A nanobody against ribosomal protein uL23

The surface our nanobody covers is a patchwork of helix, strand and loop on bacterial uL23, a protein of the large ribosomal subunit. Every binding verdict here comes from assessing the interface of a predicted structure, so neither structures nor outcomes are measured.

Here is the target: MQLHDVLIRPVITEKSTKLMEENKYTFRVPLTANKVQIRQAVEKIFNVKVEKVATIRVLGKTKRMGRTQGKRSDYKKAIVTLKAGESITLFEGV

And here is the starting nanobody: QVQLVESGGGLVQAGGSLRLSCAASGSISRVWLTGWYRQAPGKQRELVATITSGGSTSYADSVKGRFTISRDNAKNTVYLQMNSLKPEDTAVYYCRHFDYGYEDGGSYWGQGTQVTVSS

Predicted complex (target, then binder):
């Protein structure tokens, strides 16, 4: 797994936006990604130092699609806390 | 589907400069990260530089101080300014956009542009 393939995308919600005020950044990551891989990816891609990584596995929800029923795949979120004095400017004005 | 076209590659003598462009066929407003990569013959593709939509940048140690990545949202283009080029910089250079507009995330590559640095 290539380093930058570890971060699928940022998760932007009201909750994750409030976490950015605490220097915490939320990403969707592959289910197979571990905390060491996530730390290394964030540090290299954004040139920052990471204090802590927490991971959360989110269960896929069942969804009906016409006459069939499908389940969305599980995914993993990572909440990454940067060391004091570090920041990431992911988007303009955030 | 957005297409990426790299341009600006070519043959240059050591110590010279090139500016690579990664032009997108559509808006890059949802592109949260762009990477420039390079691949020399017989080697694995390696990350060279990154830029976020917010302007944060990072560089590989081998190019720090010589290469500069930048982003122009109005032109839907990301650039790689390469100064003080060395023969070791010879490679095909690729750009890759990461777009958060897709449900499961997504990224797409350009076709690559050849950079050849002669001694």
């Amino acid at each position: 797994m290539q380093l930058h393939d570890v971060l699928i995308r940022p998760v932007i919600t009201e909750k994750s936006t409030k976490l950015m005020e605490e220097n915490k950044y939320t990403f969707r990551v592959p289910l197979t990604a571990n905390k060491v891989q996530i730390r290394q990816a964030v540090e290299k891609i954004f040139n920052v130092k990471v204090e802590k990584v927490a991971t959360i596995r989110v269960l896929g929800k069942t969804k009906r699609m016409g006459r069939t029923q499908g389940k969305r795949s599980d995914y993993k979120k990572a909440i990454v806390t940067l060391k004091a004095g570090e920041s990431i400017t992911l988007f303009e004005g955030v | 589907q957005v297409q990426l076209v790299e341009s600006g590659g070519g043959l240059v003598q050591a110590g010279g400069s090139l500016r690579l462009s990664c032009a997108a066929s559509g808006s890059i407003s949802r592109v949260w990260l762009t990477g420039w990569y390079r691949q020399a013959p017989g080697k694995q593709r390696e990350l060279v530089a990154t830029i976020t939509s917010g302007g944060s940048t990072s560089y590989a140690d081998s190019v720090k101080g010589r290469f500069t990545i930048s982003r122009d949202n109005a032109k839907n283009t990301v650039y790689l300014q390469m100064n003080s080029l060395k023969p070791e910089d010879t490679a095909v250079y690729y750009c890759r956009h990461f777009d958060y507009g897709y449900e499961d995330g997504g990224s797409y590559w350009g076709q690559g542009t050849q950079v050849t640095v002669s001694s």

Numbering runs sequentially along each chain, with no antibody scheme. Every swap is in the nanobody, and each design is built on the best so far, the baseline.

We begin with Trp32Gln in CDR1 and Gly54Thr in CDR2. The tryptophan lies against target Arg9, Pro10 and Phe91, and the glycine shares a backbone hydrogen bond with target Leu90. These swaps yield a far looser predicted binder, which cannot be placed reliably. Losing the broad ring could explain that, as could crowding the glycine's position.

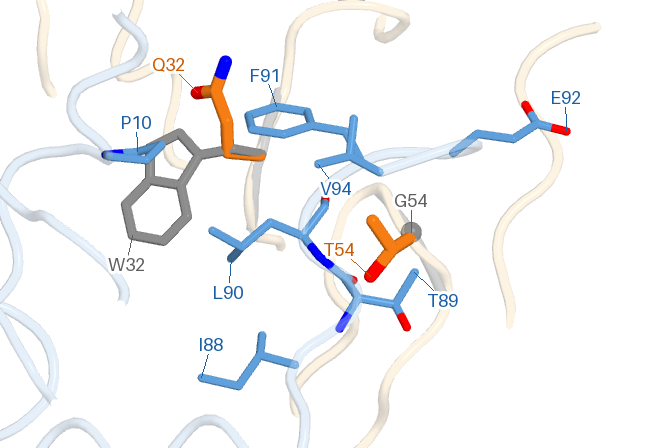
Trp32Gln and Gly54Thr overlaid on the earlier pose, with old side chains gray, new ones orange, and target residues, including Pro10, Leu90 and Phe91, blue. The close-ups each come from a single predicted structure, whose polar contacts are dashed; a bond that most other predictions lack is treated as absent in the text.

Next come Ser56Asp in CDR2, and Tyr100Phe and Gly105Leu in CDR3. The serine hydrogen-bonds to target Thr89's backbone, the tyrosine meets target Arg9 and Phe91, and the glycine grazes target Ile8 and Arg9. Honestly, the modelled mutant looks like a big step backward. The phenylalanine finds hydrophobic partners, but the leucine finds nothing steady, and the aspartate loses the bond, perhaps because it cannot donate one.

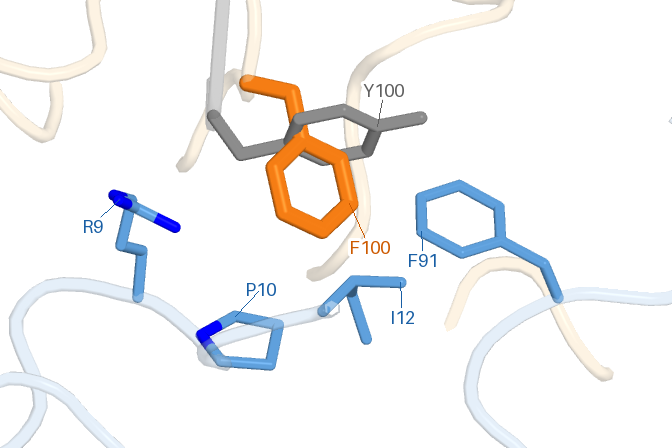
Tyr100Phe beside target Arg9, Pro10, Ile12 and Phe91.

Leu33Ile in CDR1 and Phe98Leu in CDR3 change a residue resting on target Ile45 and one brushing target His4. The pair appears detrimental to predicted binding. The isoleucine keeps its partner, yet CDR2 loses hydrogen bonds to target Thr89 and Leu90, suggesting that the nanobody settles differently.

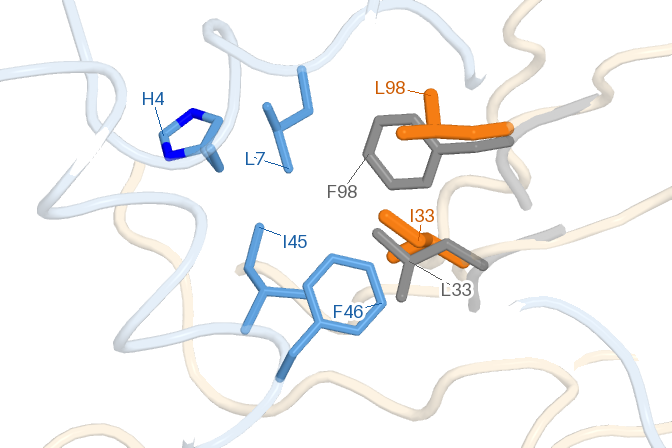
Leu33Ile and Phe98Leu with target His4, Leu7 and Ile45.

Ser53Ala and Ser56Met replace CDR2 hydroxyls that bond to the target backbone at Leu90 and Thr89. If they are introduced, the computed verdict is improvement, and this becomes our baseline. The alanine keeps the main-chain bond to target Leu90, while the methionine lies along target Ile88 and Thr89. Nonpolar packing may repay the lost bonds, though neither swap is tested alone.

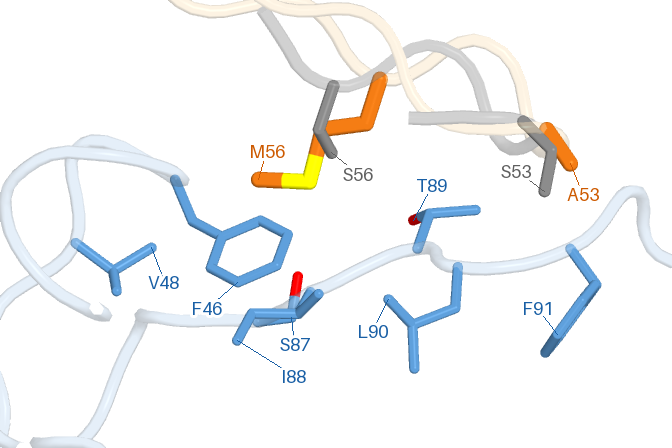
Ser53Ala and Ser56Met near target Ile88, Thr89 and Leu90.

Now take Ser58Arg in CDR2, with Arg96Ala and Gly105Ala in CDR3. The serine touches target Phe46, the arginine bonds to target His4 and Asp5, and the glycine hardly engages. Together they yield a much looser binder in prediction. The new arginine reaches target Ile45 and Asn47, but neither alanine holds a contact. The lost salt bridge to target Asp5 is a plausible cost.

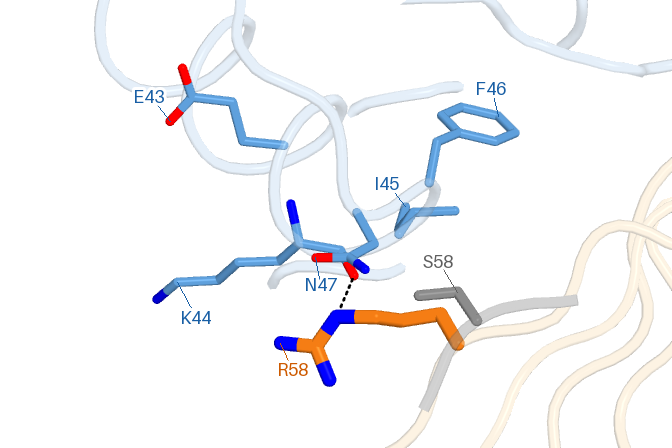
Ser58Arg beside target Ile45, Phe46 and Asn47.

Gly54Asn and Met56Ser alter the glycine bonded to target Leu90 and the methionine covering target Ile88 and Thr89. This mutant looks like a large predicted setback. The asparagine touches target Thr89, the serine only skims target Phe46, and CDR2 sheds hydrogen bonds. New framework contacts suggest that the whole nanobody shifts.

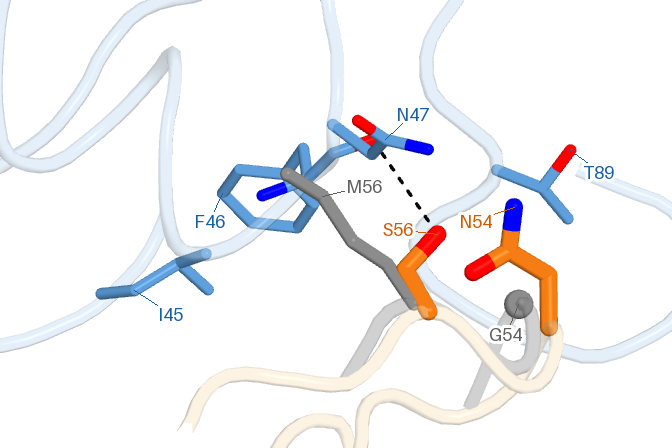
Gly54Asn and Met56Ser near target Phe46 and Thr89, with the old binder overlaid on the new pose.

Arg96Lys, Tyr100Arg and Glu103His all fall in CDR3. The old arginine pairs with target Asp5, the tyrosine now covers target Pro10, Ile12 and Phe91, and the glutamate pairs with target Arg72. The trio appears beneficial to modelled binding, and we carry it forward. The lysine makes only glancing contact, the new arginine meets target Phe91, and the histidine keeps a backbone bond to target Arg28. Those thinner contacts don't explain the gain, although nanobody Leu47 and Phe98 now settle against target Leu3 and His4.

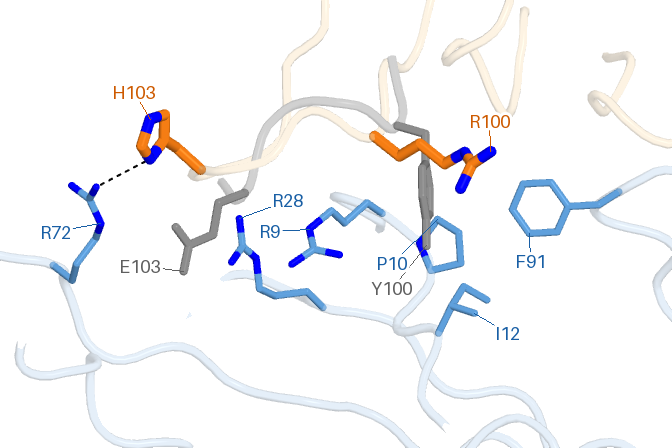
Glu103His and Tyr100Arg with target Arg28, Arg72 and Phe91.

Trp32Glu replaces the ring nestled among target Arg9, Pro10, Phe27, Leu90 and Phe91, while Lys96Leu replaces the lysine near target His4 and Asp5. With both introduced, the computed verdict is severe impairment. No dependable pose emerges, and a carboxylate probably suits that largely hydrophobic patch poorly.

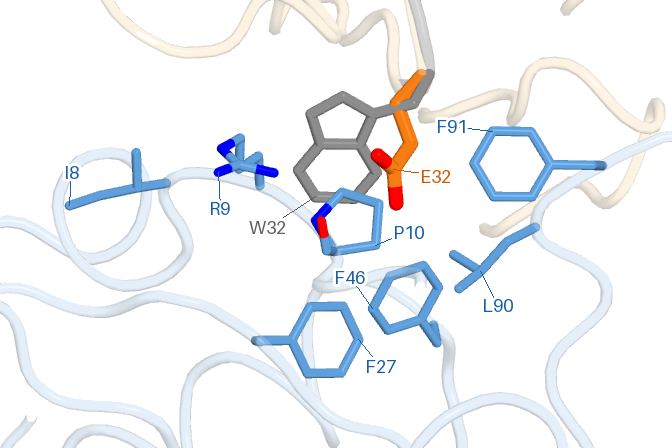
Trp32Glu overlaid on the earlier pose, among target Pro10, Phe27, Leu90 and Phe91.

Thr50Trp changes a CDR2 residue hydrogen-bonded to target Ile45's backbone, and Arg100Phe changes one leaning on target Phe91. Applied to the baseline, they yield a far weaker predicted binder, with no settled placement. I suspect tryptophan is too bulky for the threonine's site, but the two swaps cannot be separated.

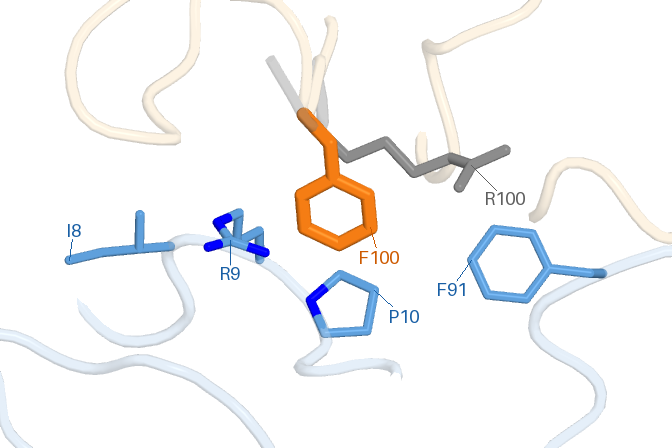
Arg100Phe overlaid on the earlier pose, near target Arg9, Pro10 and Phe91.

Consider Leu33Phe, Arg100Lys and Gly105Pro. The leucine touches target Ile45, the arginine touches target Phe91, and the glycine has no steady partner. Honestly, the prediction looks like a long step backward. The pose is uncertain, so a crowded ring or a proline-stiffened loop is only a guess.

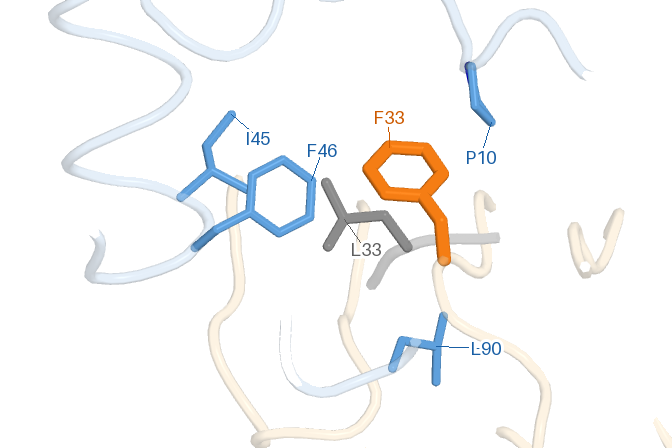
Leu33Phe with target Pro10, Ile45, Phe46 and Leu90.

Leu33Thr and Ser58Thr change the residues against target Ile45 and Phe46, respectively. They appear strongly detrimental to computed binding. Nanobody Thr58 gains a bond to target Ile45's backbone, but nanobody Thr33 scarcely reaches the surface, and CDR3 loses its backbone bond to target Arg28. Leucine's longer nonpolar reach may matter.

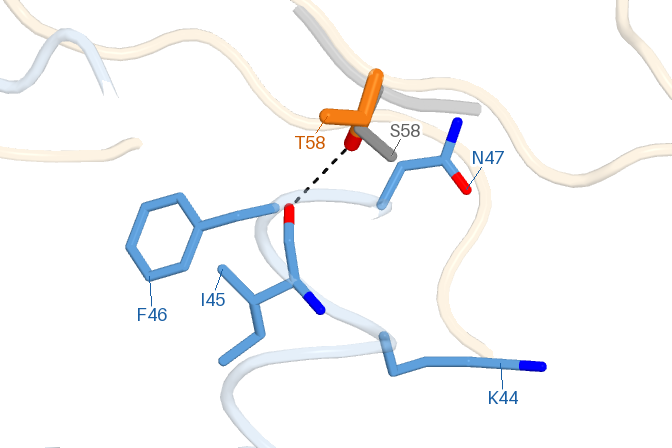
Ser58Thr beside target Ile45, Phe46 and Asn47.

Met56Ser, Phe98Asp and Asp104Lys replace residues that meet target Ile88 and Thr89, target His4, and target Arg28, in that order. If all go in, the predicted verdict is heavy impairment. There is no trustworthy pose to inspect, but removing two packing groups and reversing a salt bridge partner's charge could each hurt.

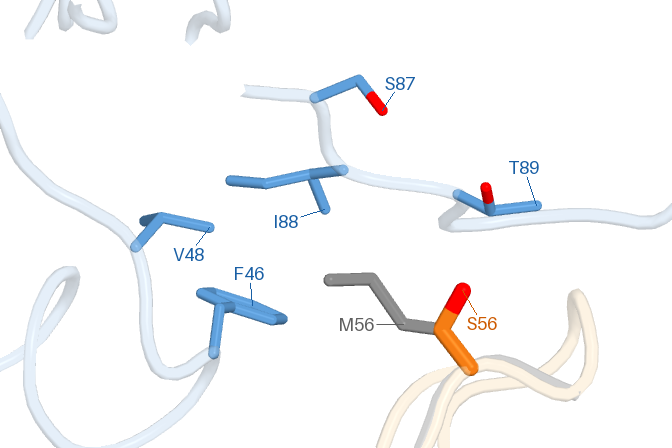
Met56Ser overlaid on the earlier pose, near target Ile88 and Thr89.

Thr50Met, Thr52Phe and Ser58Phe enlarge three CDR2 residues. The threonines bond to the target backbone at Ile45 and Thr89, and the serine touches target Phe46. The swaps yield a much looser modelled binder, whose position is unresolved. This close-fitting face probably prefers small hydroxyl-bearing side chains.

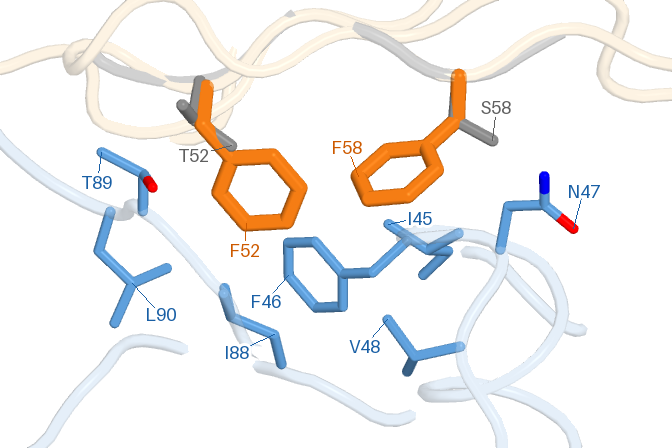
Ser58Phe and Thr52Phe overlaid on the earlier pose, near target Phe46, Thr89 and Leu90.

With Met56Leu, Lys96Gly and Asp104Glu, we change the packing against target Ile88 and Thr89, the light touch on target His4 and Asp5, and the bridge to target Arg28. The mutant looks like a major step backward in prediction. The leucine still packs, but the glycine holds nothing and the glutamate loses the bridge. Charge alone seems insufficient without the geometry.

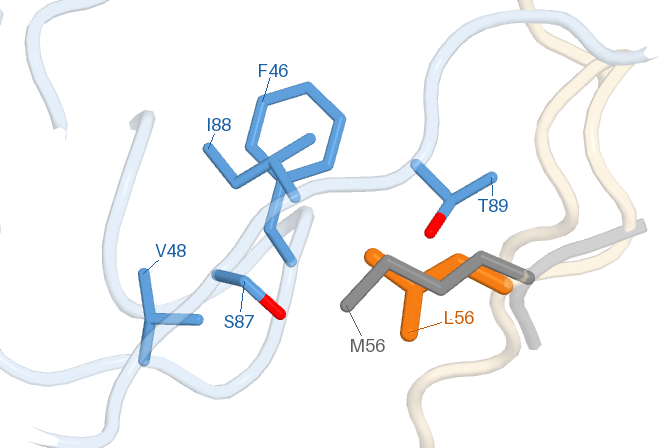
Met56Leu with target Phe46, Ile88 and Thr89.

Phe98Ser and Asp104Pro replace the ring on target His4 and the partner of target Arg28. They appear detrimental to predicted binding. Neither newcomer keeps a contact, and nanobody His103 loses its backbone bond to target Arg28, so CDR3 probably loosens its hold.

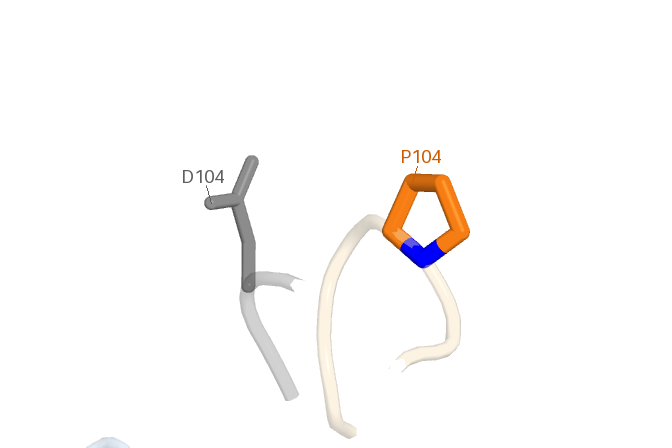
Asp104Pro, with the old binder overlaid on the new pose and no target residue close enough to draw.

Arg100Leu and His103Tyr change the residue against target Phe91 and the one whose backbone bonds to target Arg28. If they are introduced, the computed verdict is improvement, and we keep both. The leucine spreads across target Arg9, Pro10 and Phe91, and the tyrosine hydrogen-bonds to target Arg72. Either contact could help, as could removing a positive charge near target Arg9.

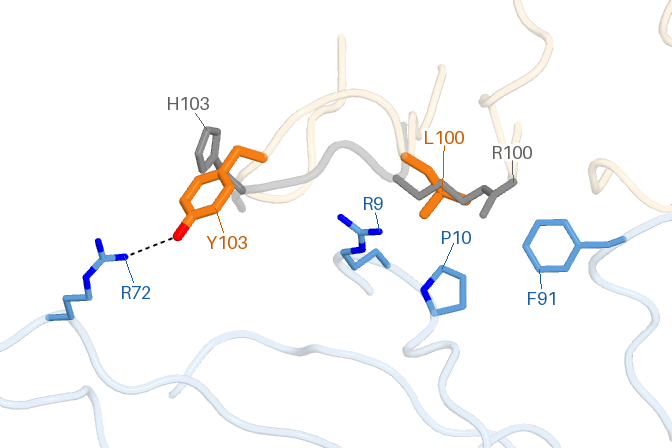
His103Tyr and Arg100Leu with target Arg9, Pro10, Arg72 and Phe91.

That design is the best overall, with a confidently modelled interface and far better predicted binding than the start. It carries Ser53Ala, Ser56Met, Arg96Lys, Tyr100Leu and Glu103Tyr.

Here is its sequence: QVQLVESGGGLVQAGGSLRLSCAASGSISRVWLTGWYRQAPGKQRELVATITAGGMTSYADSVKGRFTISRDNAKNTVYLQMNSLKPEDTAVYYCKHFDLGYYDGGSYWGQGTQVTVSS

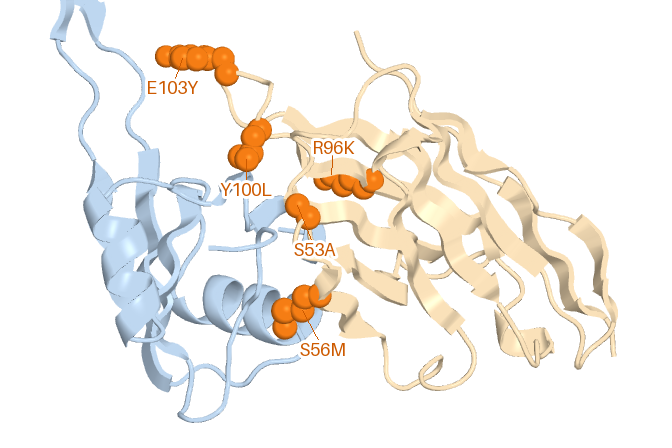
The whole final complex, target pale blue and binder pale orange, with side chains that differ from the start as orange spheres.

So what does this target want? Since swaps always come in groups, the preferences are inferences. The predictions favor hydrophobic cover around target Pro10 and Phe91, supplied by nanobody Trp32 and Leu100, with nanobody Leu33 against target Ile45. In CDR2 they favor small residues at 50, 52, 53 and 54 that hydrogen-bond to the target backbone, serine at 58, and methionine at 56 reaching target Ile88.

In CDR3 they favor a positive side chain at 96, where lysine bridges to target Asp5 in the final model, phenylalanine at 98 against target His4, and tyrosine at 103 facing target Arg72. Aspartate at 104 seems worth keeping, though its salt bridge is absent from the final interface. The predictions disfavor designs that put polar residues at 32 or 33, add bulk to the small CDR2 positions, or remove the charge at 96.